# Designing a minibinder against the UPF0235 protein BOV88_05375

A tryptophan sits on a strand near the N-terminus of BOV88_05375, a UPF0235 protein from sulfur-oxidizing symbionts. Its broad indole ring, with the neighboring loops and the C-terminal tail, forms the site addressed here by a 90-residue helical minibinder. All structures and binding effects described are inferred by computation, not observed in experiments.

Target sequence: MSEAWYRWKDNKLFLRLKILPRSKGNEYAGPHGDQFKVKILAPPVDGKANSHLIKMLAKDFGVTRNAVTLVKGESSRDKLVCIDSPTRMPIDLEMQE

Starting binder: QRRLSRRAIRFFRRLAERFRKRYRRSPRFRRLVRRFARQSDDPAVRAFARFIAGEGSYSGVVGPGDEEGKQRFAHAAQQFMNFVARARRQ

Co-folded model of the target and the binder:
């Protein structure tokens, strides 16, 4: 069986993300398979792209940046992110493909 | 299973309110809620499913002032979301 693109454990939201480059603006682009596509406006430098993603998620999920952890995929477009105790939900977890 | 903060309890309650709307509009979502409820004998899962189905207010299904009931409801909401996430891949 395939993994789900999200899972809750102990009030932490784990997200399997596929990061795609975008020339204008950020976008939550929707689920596809076992991942959720996120388009981000980011330079090609690895560290800055990850920092941009963390900042975006922290703002949109209503948490501080240290509540967002890049669990896997530091050098990859396929990332596992953990958001501790979100206070907002900017995406519909019930989205159907 | 960890104890949730008051803020987390309110967050999951708000998510459950959004699920009430979907329950009214989507036969597929109704089937998912019913299937989730059938797989458990936990009264909190039953309370959660009744709330989503529009069968009472939050205080009616949890009990006013029942702090442990609020905890169990929030945990049922988490379990439901994980159930839904897995069901989309079947």
């Amino acid at each position: 069986m395939s993994e789900a693109w999200y899972r809750w454990k102990d009030n932490k939201l784990f997200l399997r993300l596929k990061i795609l480059p975008r020339s204008k603006g950020n976008e939550y682009a929707g689920p596809h398979g076992d991942q959720f596509k996120v388009k981000i406006l980011a330079p090609p430098v690895d560290g800055k792209a990850n920092s941009h993603l963390i900042k975006m998620l922290a703002k949109d999920f209503g948490v501080t940046r240290n509540a967002v952890t890049l669990v896997k995929g530091e050098s990859s477009r396929d990332k596992l992110v953990c958001i501790d105790s979100p206070t907002r939900m900017p995406i519909d977890l019930e989205m159907q493909e | 299973q960890r104890r949730l903060s008051r803020r987390a309890i309110r967050f999951f309650r708000r998510l459950a309110e959004r699920f009430r709307k979907r329950y009214r509009r989507s036969p597929r979502f109704r089937r998912l809620v019913r299937r989730f409820a059938r797989q458990s004998d936990d009264p909190a899962v039953r309370a959660f499913a009744r709330f989503i189905a529009g069968e009472g207010s939050y205080s009616g299904v949890v009990g006013p002032g029942d702090e442990e009931g609020k905890q169990r409801f929030a945990h049922a909401a988490q379990q439901f979301m994980n159930f839904v996430a897995r069901a989309r891949r079947q």

Initially, binder helices 1 and 4 both meet target Trp8, and helix 1 continues along the target's tail. Each variant is built from, and compared with, the best design so far, called the incumbent. Target residues are labeled as such; all others belong to the binder.

## Helix 1 and the flanks of the tryptophan

The first variant changes Phe12 to Tyr, Arg14 to Ala and Arg22 to Lys, all in helix 1. Phe12 rests against target Trp8, Arg14 hydrogen-bonds to the backbone of target Thr87, and Arg22 forms a salt bridge with target Asp92. Together, the replacements are predicted to disfavor binding strongly. No reliable complex emerges, so the cause is uncertain, but alanine cannot supply arginine's hydrogen bond, and lysine keeps the charge with less reach.

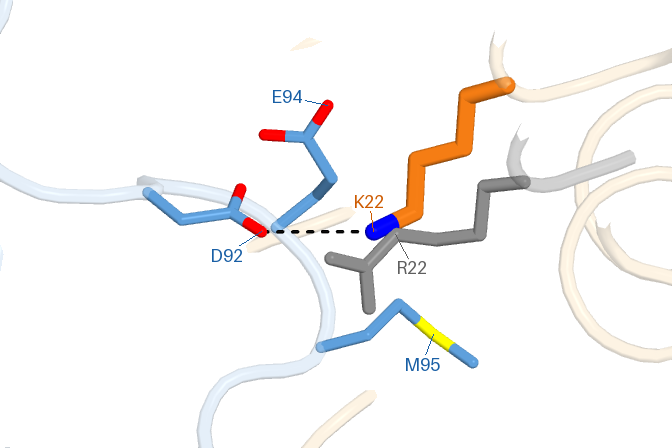
Arg22 to Lys near target Asp92, Glu94 and Met95, with the old side chain gray, the new one orange and target residues blue. Here and below, any dashes link polar atoms that lie close in one sampled model; some don't hold up in repeat predictions, and the text doesn't count them.

Next come Phe29 to Tyr in helix 2, where the ring grazes target Glu94, and Gln78 to Phe in helix 4, beside target Trp8. With these in place, the model engages the target far worse than the incumbent does. Tyr29 now lies against target Glu94, and Phe78 touches target Trp8 and Asp10. The added contacts do not explain the decline.

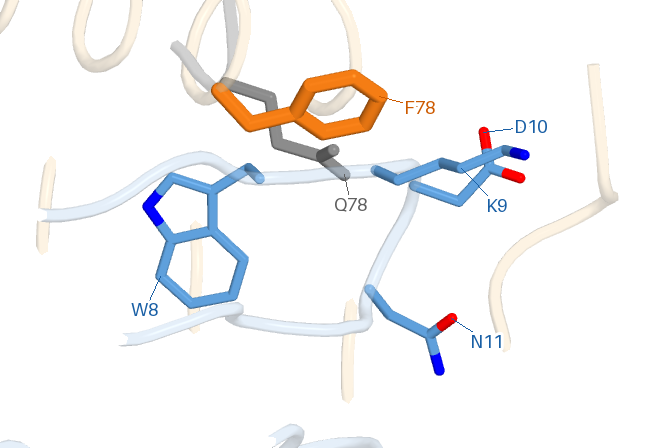
Gln78 to Phe beside target Trp8, Lys9, Asp10 and Asn11.

Phe19 to Leu alters a helix 1 contact with target Glu94, while Arg89 to Ser alters a C-terminal residue hydrogen-bonded to target Ser2. The expectation is that this pair strengthens binding, and it becomes the incumbent. Leu19 still meets target Glu94, Ser89 bonds to the backbone of target Ser2, and Arg22 gains a salt bridge to target Glu94. That charge pairing may help, though neither replacement can be credited alone.

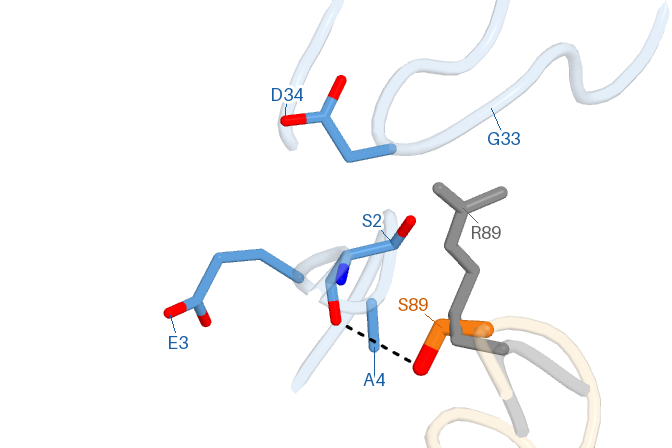
Arg89 to Ser near target Ser2, Glu3 and Ala4.

Another variant combines Phe11 to Ala, Arg18 to Phe and Phe29 to Leu. Phe11, in helix 1, nestles among target Trp8, Pro86, Thr87 and Met89; Arg18 pairs with target Glu94, which Phe29 only brushes. Predicted affinity falls sharply, and the binder finds no dependable placement. A methyl group probably cannot fill the space left by the Phe11 ring, and losing the salt bridge may add to the cost.

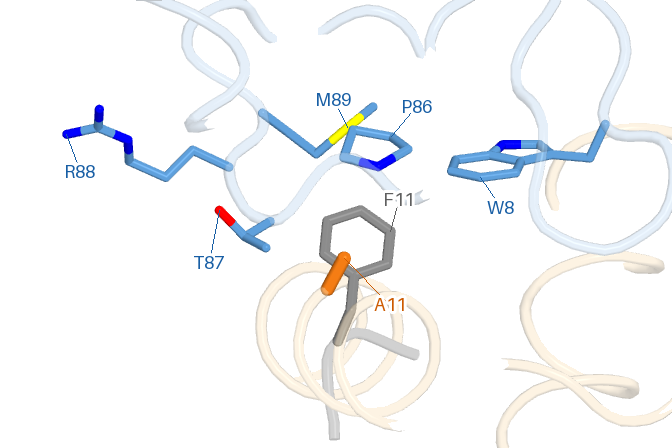
Phe11 to Ala among target Trp8, Pro86, Thr87, Arg88 and Met89.

## Helix 4 and the periphery

Gln1 to Leu, Arg28 to Asn and Gln78 to Glu affect, respectively, a free N-terminal residue, a helix 2 contact with target Gln96 and a contact with target Trp8. Their computed influence on binding is about neutral, so the incumbent stays. Leu1 and Asn28 make no lasting contact. Glu78 hydrogen-bonds to the backbone of target Asp10 and Asn11, but repulsion from the aspartate's side chain may offset the benefit.

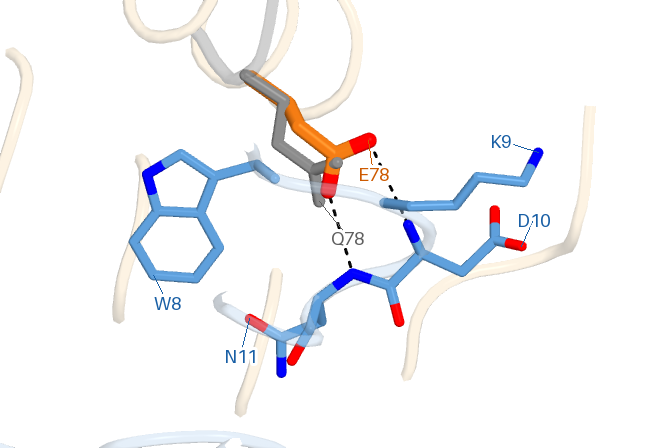
Gln78 to Glu beside target Trp8, Lys9, Asp10 and Asn11.

Arg28 to Lys, beside target Gln96, is paired with Met81 to Ile in helix 4. Met81 touches target Tyr6, Leu93 and Glu94, and its backbone hydrogen-bonds to that tyrosine. This variant is predicted to engage the target far worse, with no trustworthy pose. Isoleucine branches close to the backbone and may not fit where flexible methionine does.

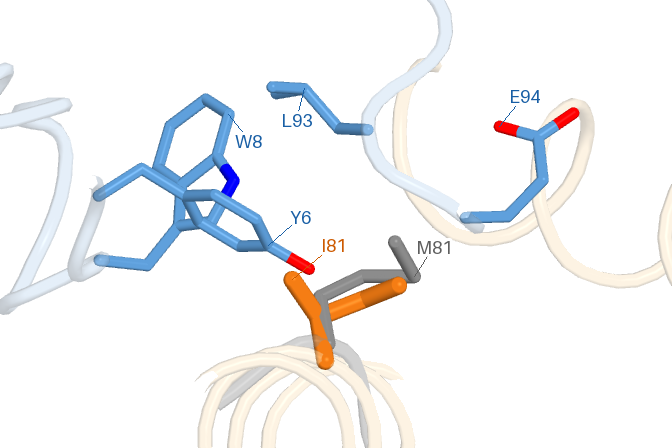
Met81 to Ile among target Tyr6, Trp8, Leu93 and Glu94.

The next replacements are Ala8 to His, Asn82 to Gln and Arg88 to Thr. Ala8, in helix 1, touches target Asn11. Asn82, in helix 4, hydrogen-bonds to the backbone of target Trp8, and Arg88, in the C-terminal loop, pairs with target Glu97. Binding is expected to weaken greatly, and no convincing complex forms. Histidine may crowd its site, glutamine may overshoot the backbone, and threonine cannot make the salt bridge.

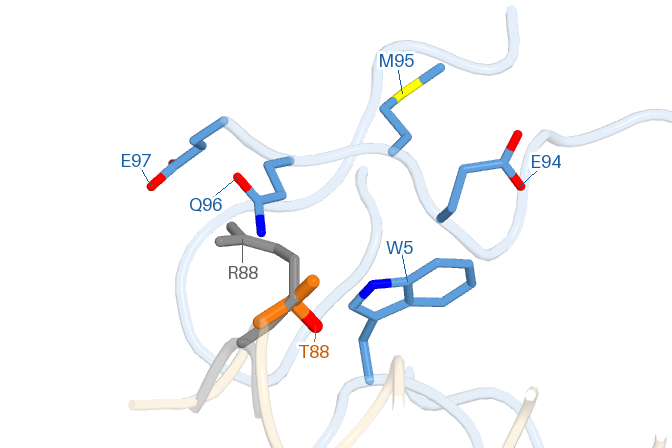
Arg88 to Thr near target Trp5, Gln96 and Glu97.

Phe11 to Gln and Gln78 to Trp change residues that meet target Trp8, while Arg88 to His changes the partner of target Glu97. The set greatly reduces modelled affinity and leaves the binder's position unresolved. Plausibly, a polar amide is a poor substitute for the Phe11 ring, although the bulk of Trp78 could also interfere.

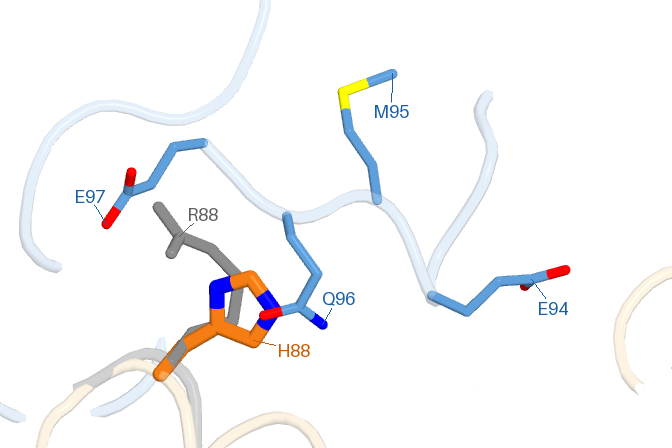
Arg88 to His near target Gln96 and Glu97, with the variant laid onto the earlier design's pose.

Arg7 to Thr, Arg28 to Trp and Asn82 to Lys replace residues touching target Thr87, Gln96 and Trp8, respectively. The combination is predicted to disfavor binding strongly, again without a reliable pose. Both longer side chains tried at position 82 accompany this result, suggesting that the short asparagine suits its backbone partner, though neither is tested alone.

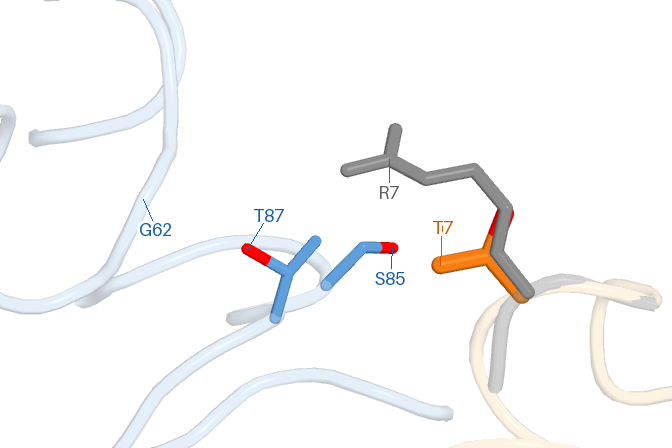
Arg7 to Thr near target Ser85 and Thr87, with the variant laid onto the earlier design's pose.

## The binder's N-terminus and the target's Asn11 loop

Ala8 to Ser adds a hydroxyl beside target Asn11. It comes with Gly56 to Arg, in a loop without steady target contact, and Ser89 to Arg, at the residue bonded to target Ser2. With these in place, predicted engagement improves, and the variant becomes the incumbent. Ser8 hydrogen-bonds to target Asn11, as does nearby Ser5, while neither new arginine holds a contact. Serine seems small enough to fit and polar enough to pair with the amide, making it the likeliest contributor.

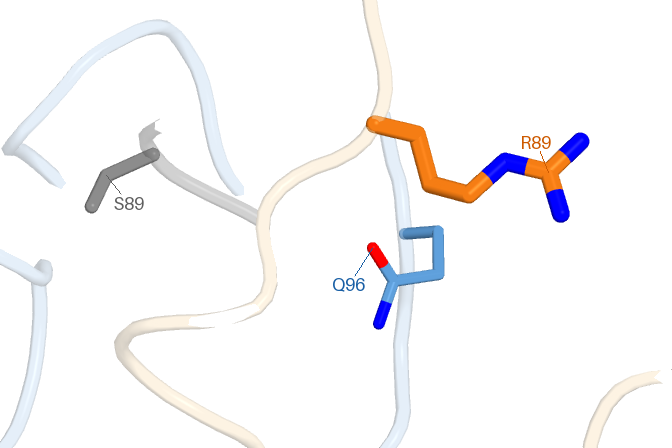
Ser89 to Arg near target Gln96, with the old binder laid onto the new pose.

Arg2 to Met, Leu19 to Thr and Arg28 to Phe follow. Arg2, in the N-terminal loop, lies against target Asp10; Leu19 meets target Glu94; Arg28 skims target Gln96. The forecast is much weaker binding. Met2 and Phe28 touch the same partners and Thr19 hydrogen-bonds to target Glu94, but Ser5 loses its bonds to target Asn11. Removing positive charge near an acidic loop, or shrinking the nonpolar surface at position 19, may be responsible.

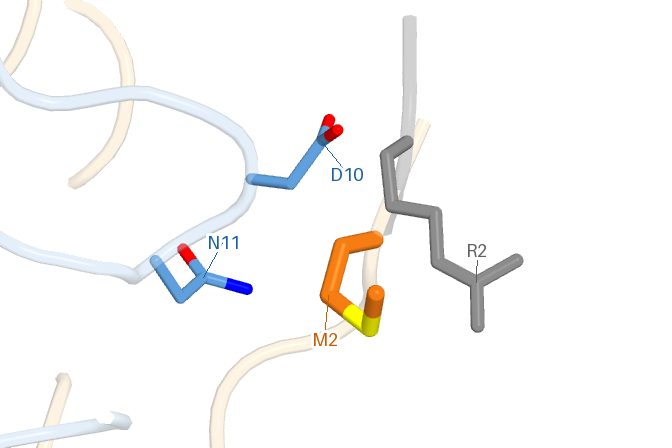
Arg2 to Met beside target Asp10 and Asn11.

Leu19 to Phe restores the ring beside target Glu94. With it come Arg28 to Lys, at the faint contact with target Gln96, and Gln79 to Glu, at a helix 4 position with no steady partner. These replacements enhance predicted affinity and are carried forward. Phe19 keeps its contact, while Lys28 and Glu79 stay free. Ser5 lets go of target Asn11, but Arg2 gains a hydrogen bond to the backbone of target Asp10 and a salt bridge to target Asp84, a possible indirect benefit. Since Lys28 is tolerated here, Ile81 looks the likelier cause of the earlier decline.

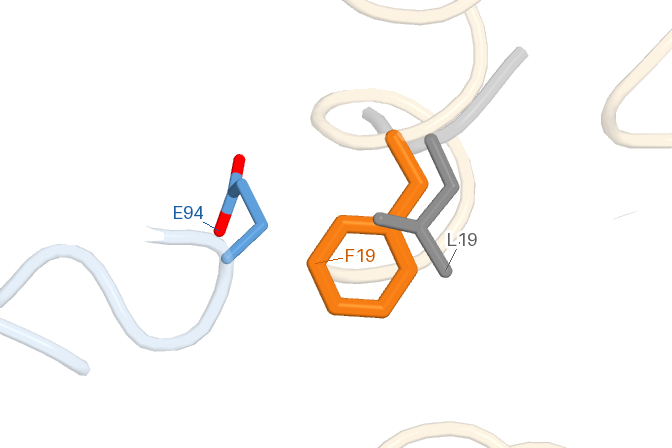
Leu19 to Phe against target Glu94.

## The target's strand and C-terminal tail

Phe12 to Ile and Gln78 to Glu alter neighbors of target Trp8, with Gln78 now also bonded to target Asn11. Ala85 to Ile enlarges a helix 4 contact with target Tyr6. The set is computed to disfavor binding strongly. Ile85 spreads over target Ala4, Trp5 and Tyr6, but both Ile12 and Phe11 lose target Trp8. Glu78 keeps that contact and appeared in a neutral variant earlier, so the loss of aromatic packing, or crowding by Ile85, is the more plausible cause.

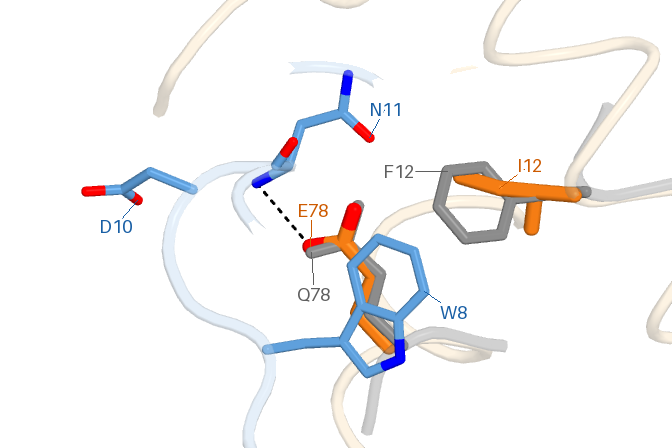
Gln78 to Glu and Phe12 to Ile near target Trp8, Asp10 and Asn11.

Arg2 to Gln and Arg22 to Gln neutralize the partners of target Asp84 and of target Asp92 and Glu94, while Phe11 to Asn replaces the ring between target Trp8 and Met89. The variant is predicted to engage the target far worse, and no credible complex appears. Amides can hydrogen-bond, but they supply neither the charge nor the nonpolar surface that these sites probably need.

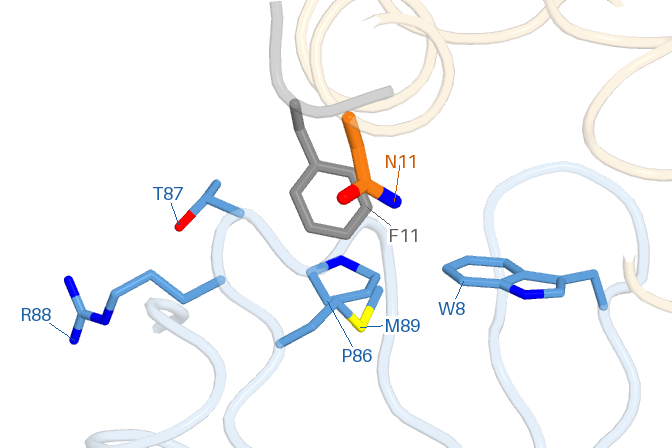
Phe11 to Asn among target Trp8, Pro86, Thr87, Arg88 and Met89.

Arg7 to His, Arg14 to His and Arg18 to Ala all fall along helix 1. Arg7 touches target Thr87, Arg14 bonds to that residue's backbone, and Arg18 now bonds to the backbone of target Met89 and Ile91. Binding is expected to weaken markedly. His7 keeps its contact, but His14 and Ala18 lose theirs, and Arg2 leaves target Asp84. Arginine's length and hydrogen-bond donors probably let it reach backbone carbonyls that shorter residues miss.

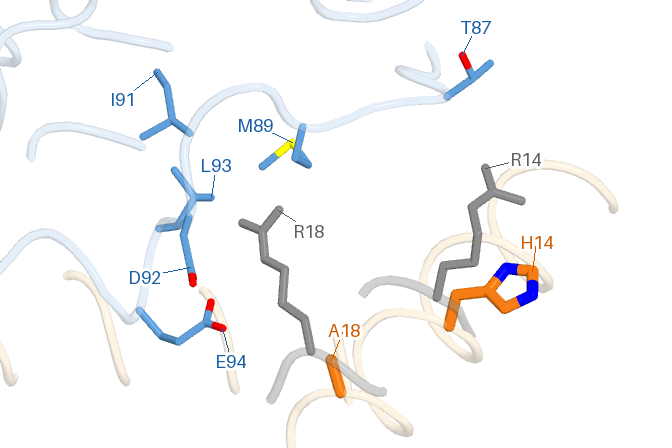
Arg18 to Ala and Arg14 to His along target Thr87, Met89, Ile91 and Asp92.

Phe12 to Glu, Met81 to Phe and Ala85 to Asn change residues that together cover target Tyr6, Trp8 and Leu93. Predicted affinity drops steeply, with no dependable pose. A carboxylate beside the indole could be costly to bury, while rigid Phe81 and larger Asn85 may crowd the strand.

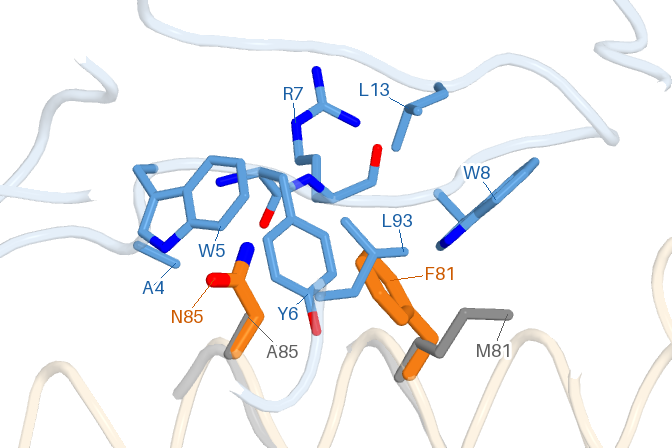
Met81 to Phe and Ala85 to Asn near target Tyr6, Trp8 and Leu93, with the variant laid onto the earlier design's pose.

## What the target asks of a binder

The best design overall differs from the start by Ala8 to Ser, Arg28 to Lys, Gly56 to Arg and Gln79 to Glu; positions 19 and 89 have returned to their original residues. It is predicted to bind far better than the start, with a confidently modelled interface.

Final binder: QRRLSRRSIRFFRRLAERFRKRYRRSPKFRRLVRRFARQSDDPAVRAFARFIAGERSYSGVVGPGDEEGKQRFAHAAQEFMNFVARARRQ

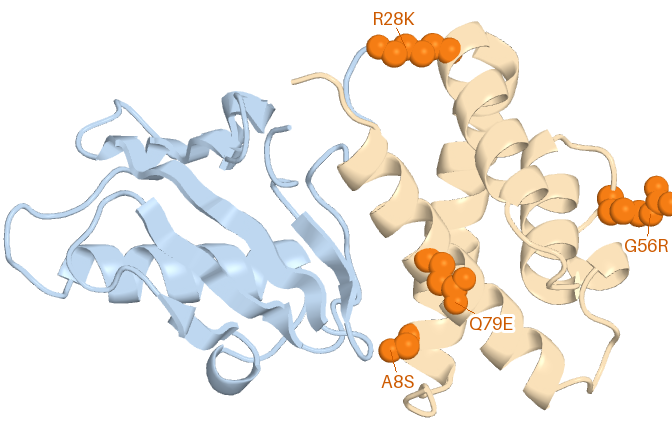
The whole final complex, with the target pale blue, the binder pale orange and side chains that differ from the start as orange spheres.

Every variant carries several replacements, so individual preferences remain inferences. The predictions favor a nonpolar core around target Trp8: phenylalanine at binder positions 11 and 12, flexible methionine at 81, and a small alanine at 85 against target Tyr6. Position 19 accepts leucine or phenylalanine.

Around this core, they favor polar groups of matching length. Ser8 and Gln78 bond to target Asn11, and Asn82 to the backbone of target Trp8. Arg14 and Arg18 reach the backbone of the target's tail, Arg2 pairs with target Asp84, and Arg22 with target Asp92 and Glu94.

The predictions argue against shrinking or adding polarity to the core phenylalanines, putting bulky rings at 8, 28 or 78, lengthening Asn82, making position 81 branched or rigid, and shortening or neutralizing the arginines that hold the target's backbone and acidic side chains.